# Side-chain swaps in a minibinder for a helix-turn-helix regulator

The target was a helix-turn-helix transcriptional regulator from Bifidobacteriaceae.

Target sequence: MTTATISPKVAAQAESVSLQDIVTRNMKVAMTLRNVKQKDLANALGVDRSSISQKMTRRVAWSLEDIEKASDFFHVKPEALVAGHGFEPWTSGL

Starting minibinder sequence: MSASETRTTIRYELLTLRYFIRYRRMARRGRLLNSKGRPIRNLSPERAWYFGTQQAVEEIQRAA

Backbone model:
Amino acid sequence: MTTATISPKVAAQAESVSLQDIVTRNMKVAMTLRNVKQKDLANALGVDRSSISQKMTRRVAWSLEDIEKASDFFHVKPEALVAGHGFEPWTSGL
Amino acid sequence: MSASETRTTIRYELLTLRYFIRYRRMARRGRLLNSKGRPIRNLSPERAWYFGTQQAVEEIQRAA
Repeated sequence: MTTATISPKVAAQAESVSLQDIVTRNMKVAMTLRNVKQKDLANALGVDRSSISQKMTRRVAWSLEDIEKASDFFHVKPEALVAGHGFEPWTSGL
Repeated sequence: MSASETRTTIRYELLTLRYFIRYRRMARRGRLLNSKGRPIRNLSPERAWYFGTQQAVEEIQRAA
């Protein structure tokens, strides 16, 4: 019997997901769909690239200002970046 | 939206659904383990979808 491969990060997070985890995932989704790099997002948010890296690794929280600026940059409503079920094809406009 | 972005979006949607189904199946069969090595017995559909989207993004970025 073989246990299917699951990344340790997914297994650890299966029990609890915070709002900051949701925002981080939505930012990564938006960046991936638009082929946006961390440097491009940093420029859009007016912060250092290191600040983006810290937010992506959950060492620093995303602010409401970050979410507002990112929503403008990605041309989505701010609600899309905080949606708990994540990016849905019918709602994102991405 | 460019053709490349459309293809990426479609791939994201298909991968998300595939992982969503896989995680729910694994949880029902007791094969989805937490960080302590214990089965996750009550994986909600919402959490399975969340992890599916995360895995889909990671796979697309890894292939890029």

Every structure and every verdict on binding here came from computation, with no experiment behind it.

## Step 1: L to V at position 32, L to F at position 33, Q to R at position 61

These swaps were computed to be unfavorable against the parent sequence, meaning the best design so far, here the starting one. In the parent, binder L32 rested on target I6, binder L33 grazed target A11, and binder Q61 hydrogen-bonded to target T32. The variant could not be placed reliably on the target, so the cause stayed open.

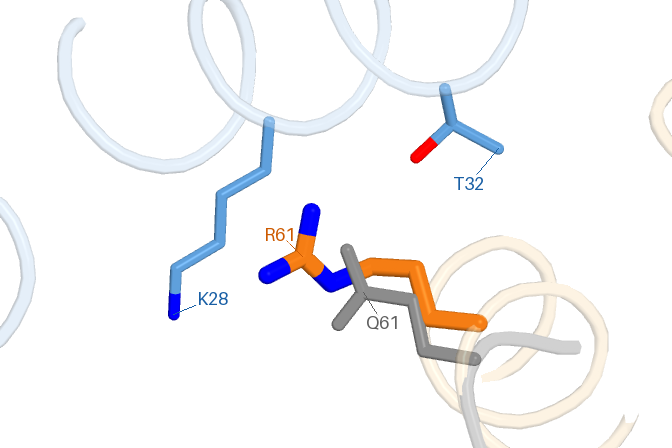
Q to R at position 61 beside target K28 and T32, with the old side chain in gray, the new one in orange and target residues in blue. Dashes in these pictures mark polar contacts in a single prediction; the discussion ignores those that don't recur across predictions.

## Step 2: T to I at position 9, V to Y at position 57

This pair was computed to be strongly unfavorable. Binder T9 had only brushed target L33, whereas V57, on the binder's second helix, had sat against target V29 and T32. Tyrosine may have been too bulky for that spot, though there was no dependable model in which to check.

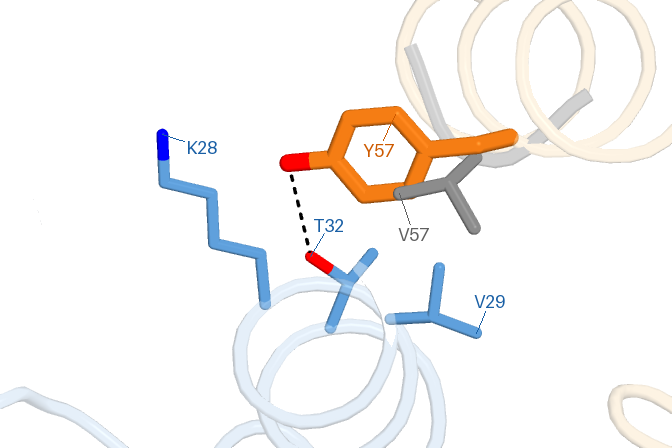
V to Y at position 57, with target K28, V29 and T32.

## Step 3: T to M at position 6, T to Y at position 9, Y to F at position 50

Computed to be favorable, this variant became the parent sequence. On the binder's first helix, Y9 reached target L33, P89 and W90, a nonpolar patch suited to an aromatic ring, although binder Y12 let go of target L33. Binder F50 kept target V17, D21 and R25 and, without the hydroxyl, added I22. Position 6 made no lasting contact before or after. Either ring could have supplied the gain.

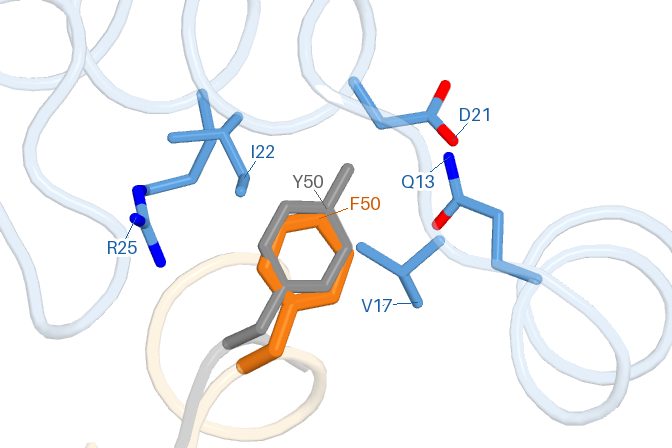
Y to F at position 50, among target Q13, V17, D21, I22 and R25.

## Step 4: R to N at position 47, E to D at position 58

Together, these swaps were computed to be favorable, and both were carried forward. Binder R47 had skimmed target residues A14 through V17, while the compact asparagine settled against V17. The shorter acid at position 58 changed its salt-bridge partner from target K9 to K28, and binder Q61 gained a hydrogen bond to the K28 backbone. Shorter side chains may have seated the second helix better.

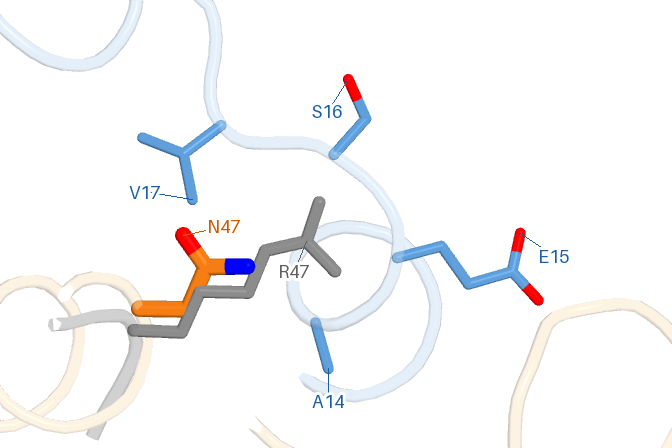
R to N at position 47, near target A14, E15, S16 and V17.

## Step 5: N to I at position 47, T to D at position 53

The combination was computed to be highly unfavorable. It replaced the asparagine lying on target V17 and the threonine hydrogen-bonded to target R25. An aspartate near an arginine might look attractive, but a salt bridge needs suitable geometry, and no trustworthy complex emerged to show one.

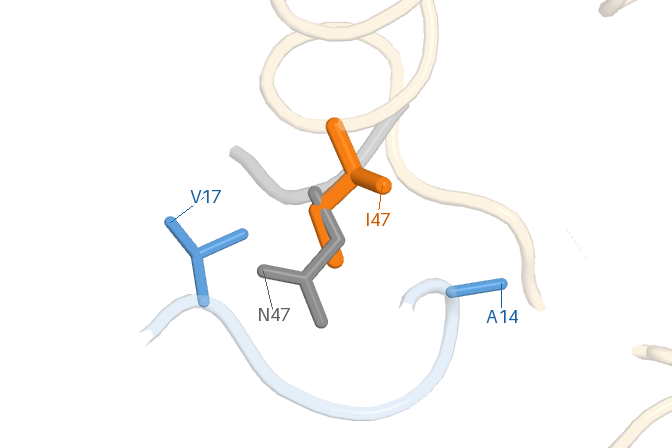
N to I at position 47, with target A14 and V17.

## Step 6: I to Y at position 40, Q to W at position 54

Here the result was computed to be roughly neutral, and the parent sequence stayed. Binder position 54 traded a hydrogen bond to target Q13 for packing across target V10, T24, R25 and K28. Meanwhile the binder shifted: its position 40 left target A14, its Y23 left target V10, and its D58 lost the bridge to target K28. Gains and losses apparently canceled.

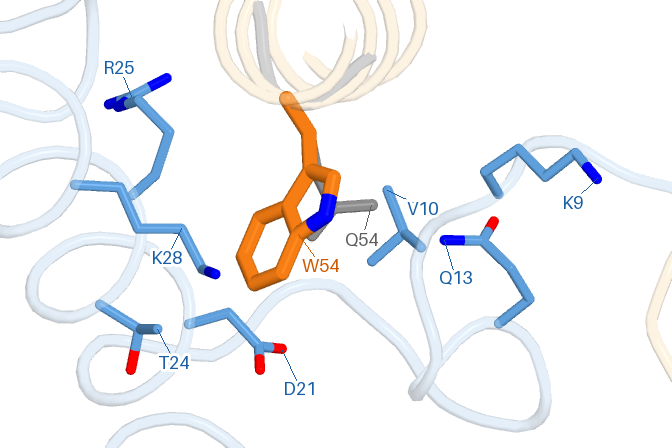
Q to W at position 54, with target residues including V10, Q13, T24, R25 and K28.

## Step 7: R to M at position 31, W to Y at position 49, F to Y at position 50

This trio was computed to be unfavorable by a wide margin. Binder M31 found target M1, and binder Y49 preserved the tryptophan's packing and hydrogen bond at target H85. With its hydroxyl restored, however, position 50 lost target I22. The bonds from binder D58 and Q61 to target K28 also went, as did binder F51's contact with target V17. That hinted at a preference for a nonpolar ring at 50, without isolating it.

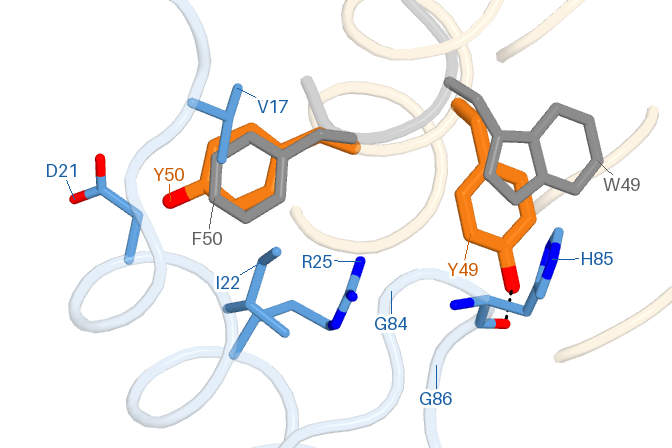
F to Y at position 50 and W to Y at position 49, with target residues including V17, I22, R25 and H85.

## Step 8: W to Q at position 49, T to D at position 53, Q to N at position 54

The step was computed to be very unfavorable. All three original side chains had made hydrogen bonds from the second helix: W49 to the backbone of target H85, T53 to target R25, and Q54 to target Q13. The replacements were polar but perhaps lacked the reach or shape, and the variant's placement was uncertain.

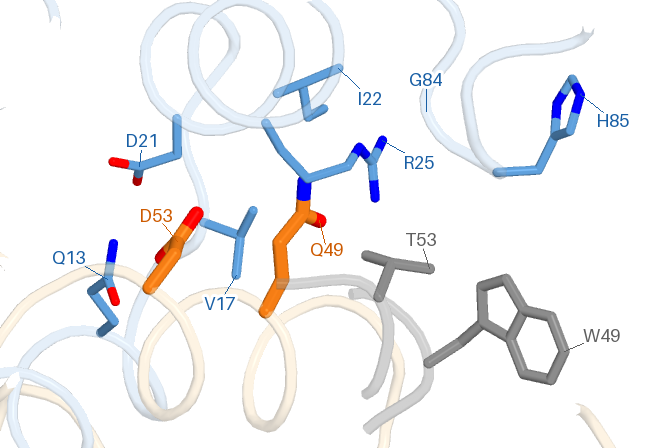
W to Q at position 49 and T to D at position 53, overlaid on the parent's pose, with target residues including Q13, R25 and H85.

## Step 9: M to F at position 1, F to V at position 50, D to E at position 58

These changes were computed to be strongly unfavorable. In the parent, binder M1 touched target P89, binder D58 paired with target K28, and binder F50 spanned target V17, D21, I22 and R25. Valine probably could not fill the ring's space, but with no reliable structure that remained an inference.

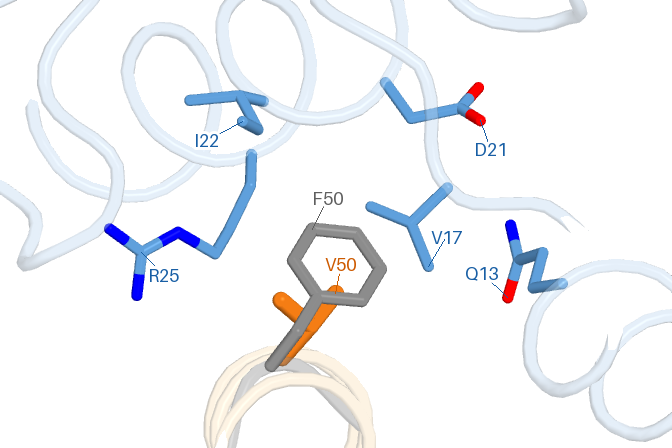
V in place of F at position 50, among target Q13, V17, D21, I22 and R25.

## Step 10: E to D at position 5, Y to F at position 12

Although chemically conservative, the pair was computed to be highly unfavorable. Binder E5 had formed a salt bridge with target R34, and binder Y12 had leaned on target V29. A shorter acid might have fallen short of the arginine, or the hydroxyl might have mattered. The modelled complex was too uncertain to say.

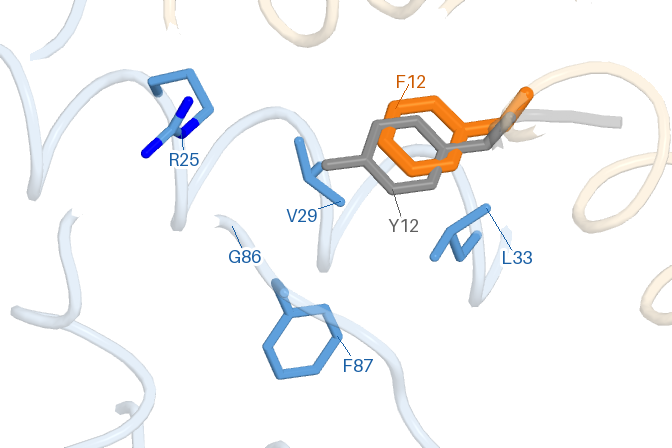
Y to F at position 12, with target R25, V29, L33, G86 and F87.

## Step 11: Y to E at position 9, M to F at position 26, L to K at position 43

This variant was computed to be very unfavorable, and it had no convincing bound arrangement. Binder Y9 had covered target L33, P89 and W90, an unlikely home for a charge. Binder M26 had lain on target A4 and I6, and binder L43 had grazed target A14, so those swaps could also have contributed.

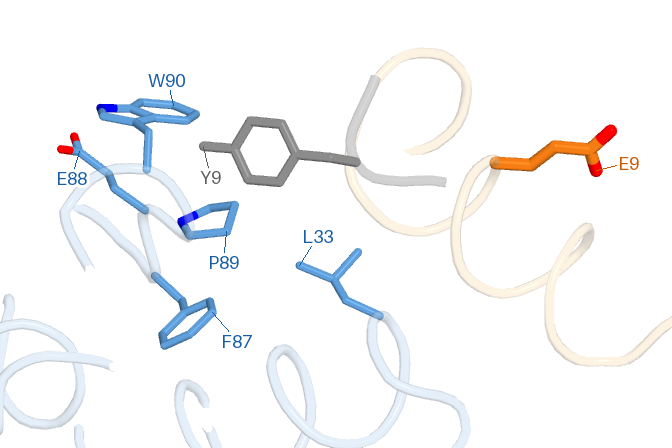
Y to E at position 9, overlaid on the parent's pose, with target L33, F87, E88, P89 and W90.

## Step 12: Y to F at position 9, R to K at position 22, Y to F at position 23

The net effect was computed to be about neutral, and the swaps were not kept. Binder F9 held target L33, P89 and W90 just as tyrosine had, suggesting that the ring mattered more than its hydroxyl. Position 22 lost a faint touch on target T2, and position 23 lost target I6 and V10, at little apparent cost.

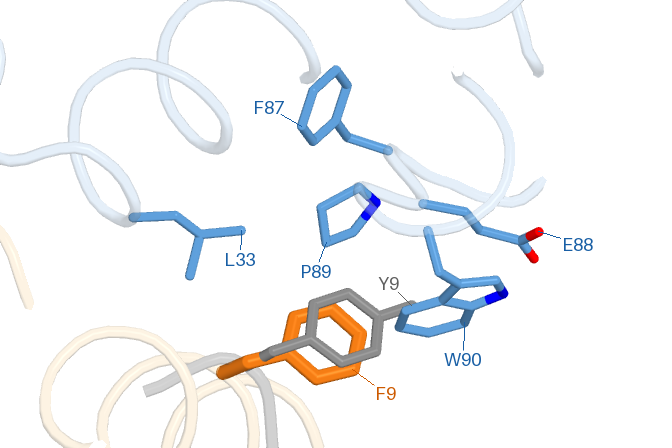
Y to F at position 9, beside target L33, F87, E88, P89 and W90.

## Step 13: L to I at position 43, D to E at position 58, Q to F at position 61

Taken together, the swaps were computed to be strongly unfavorable. Binder E58 still bridged to target K28, and position 43 lost only a marginal contact with target A14. Phenylalanine at 61, however, could not replace glutamine's hydrogen bonds to target T32 and the K28 backbone, which seemed the likeliest explanation.

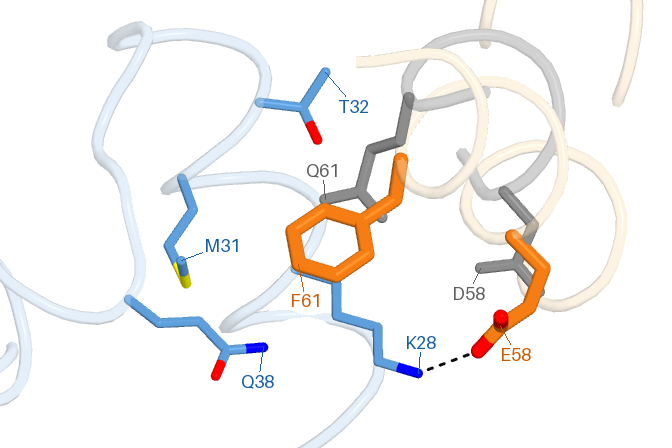
Q to F at position 61 and D to E at position 58, with target K28, M31, T32 and Q38.

## Step 14: R to Y at position 22, I to M at position 40, N to W at position 47

This set was computed to be unfavorable, and greatly so. Binder R22 had scarcely reached target T2, while binder I40 and N47 had rested on target A14 and V17, respectively. Tryptophan may have crowded that area, but no credible pose was available to confirm it.

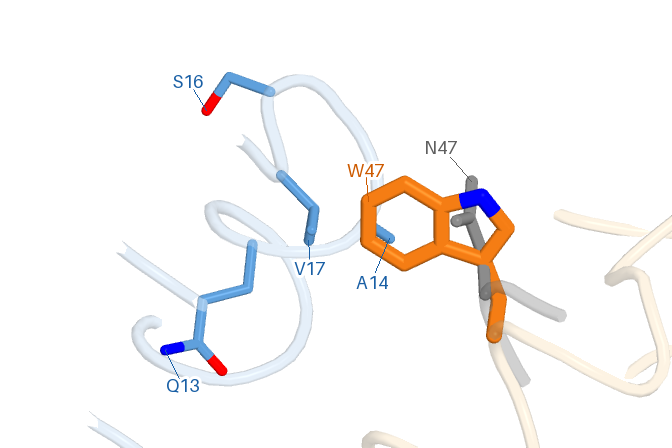
N to W at position 47, near target Q13, A14, S16 and V17.

## Step 15: F to L at position 51

On its own, this swap was computed to be strongly favorable, and it entered the parent sequence. Phenylalanine had contacted target Q13, A14 and V17, whereas leucine nestled against V10 and A14. Binder L33 gained backbone-to-backbone hydrogen bonds with target A4 and I6, and binder I40 picked up target A11, although binder Y23 lost target V10. The smaller side chain plausibly let the binder's loop close against the target's N-terminal stretch.

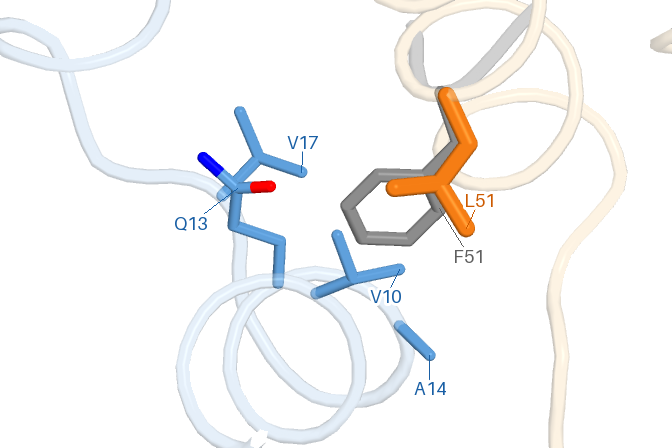
F to L at position 51, with target V10, Q13, A14 and V17.

## Step 16: N to E at position 47

Against the new parent sequence, this single swap was computed to be highly unfavorable. Binder N47 had by now hydrogen-bonded to the backbone of target A14 while touching A14 and V17. Glutamate barely reached target A14 and E15, and the backbone bonds from binder R31 and L33 to the target's N-terminal stretch disappeared. Extra length, or repulsion from target E15, may have unsettled the loop.

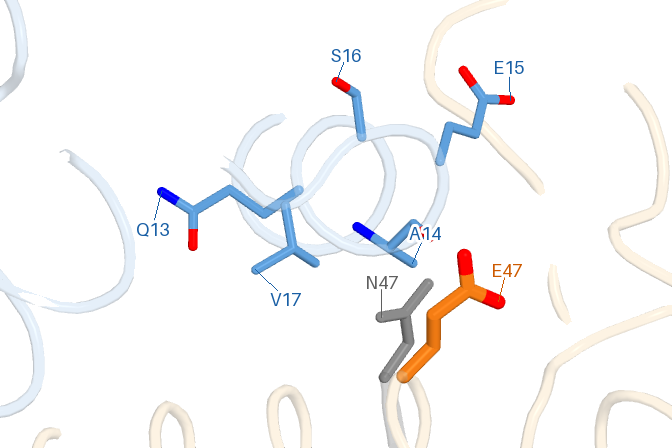
N to E at position 47, with target Q13, A14, E15, S16 and V17.

## Step 17: E to D at position 5, S to A at position 35, Q to G at position 61

The outcome was computed to be unfavorable, so the parent sequence stood. Binder D5 lost the salt bridge to target R34, position 35 lost light contacts with target T5, I6 and P8, and glycine at 61 gave up target K28 and T32. The missing polar bonds at 5 and 61 probably mattered most, though they were not separated.

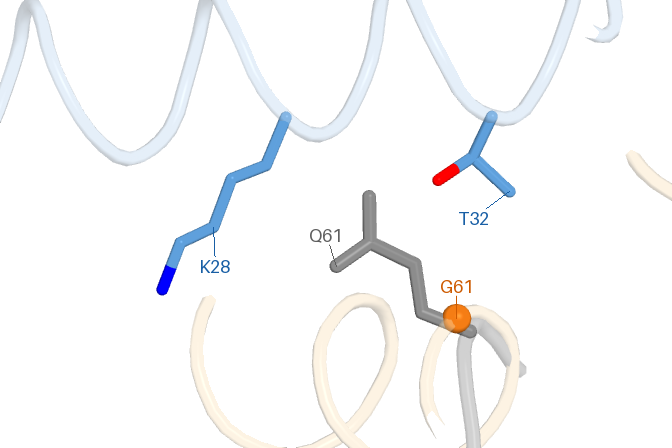
Q to G at position 61, beside target K28 and T32.

## The resulting design and the target's preferences

The best design came from step 15, and its predicted binding was far better than the start's. It carried T to M at position 6, T to Y at position 9, R to N at position 47, Y to F at position 50, F to L at position 51 and E to D at position 58.

Final sequence: MSASEMRTYIRYELLTLRYFIRYRRMARRGRLLNSKGRPIRNLSPENAWFLGTQQAVDEIQRAA

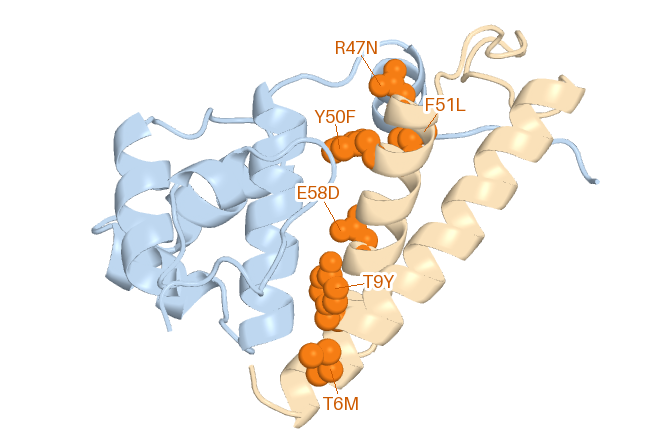
The final complex, with the target in pale blue, the binder in pale orange and side chains that differ from the start as orange spheres.

The predictions favored an interface carried by the binder's second helix and supported by its loop and first helix. The clearest evidence came from single swaps: leucine over phenylalanine at 51, facing target V10 and A14, and asparagine over glutamate at 47. Both preferences went with backbone pairing between the binder's loop and target A4 and I6.

Less directly, the grouped swaps favored an aromatic ring at 9 for target L33, P89 and W90, phenylalanine at 50 reaching target I22, and a compact valine at 57. Around these, the predictions preferred polar side chains of matched reach: binder E5 for target R34, T53 for target R25, D58 for target K28, and Q61 for target K28 and T32.

The choices to avoid, on the same computed evidence, were an acid at 9, 47 or 53, a large ring at 47 or 57, a small side chain at 50, a shortened acid at 5, and the loss of glutamine's hydrogen bonds at 61.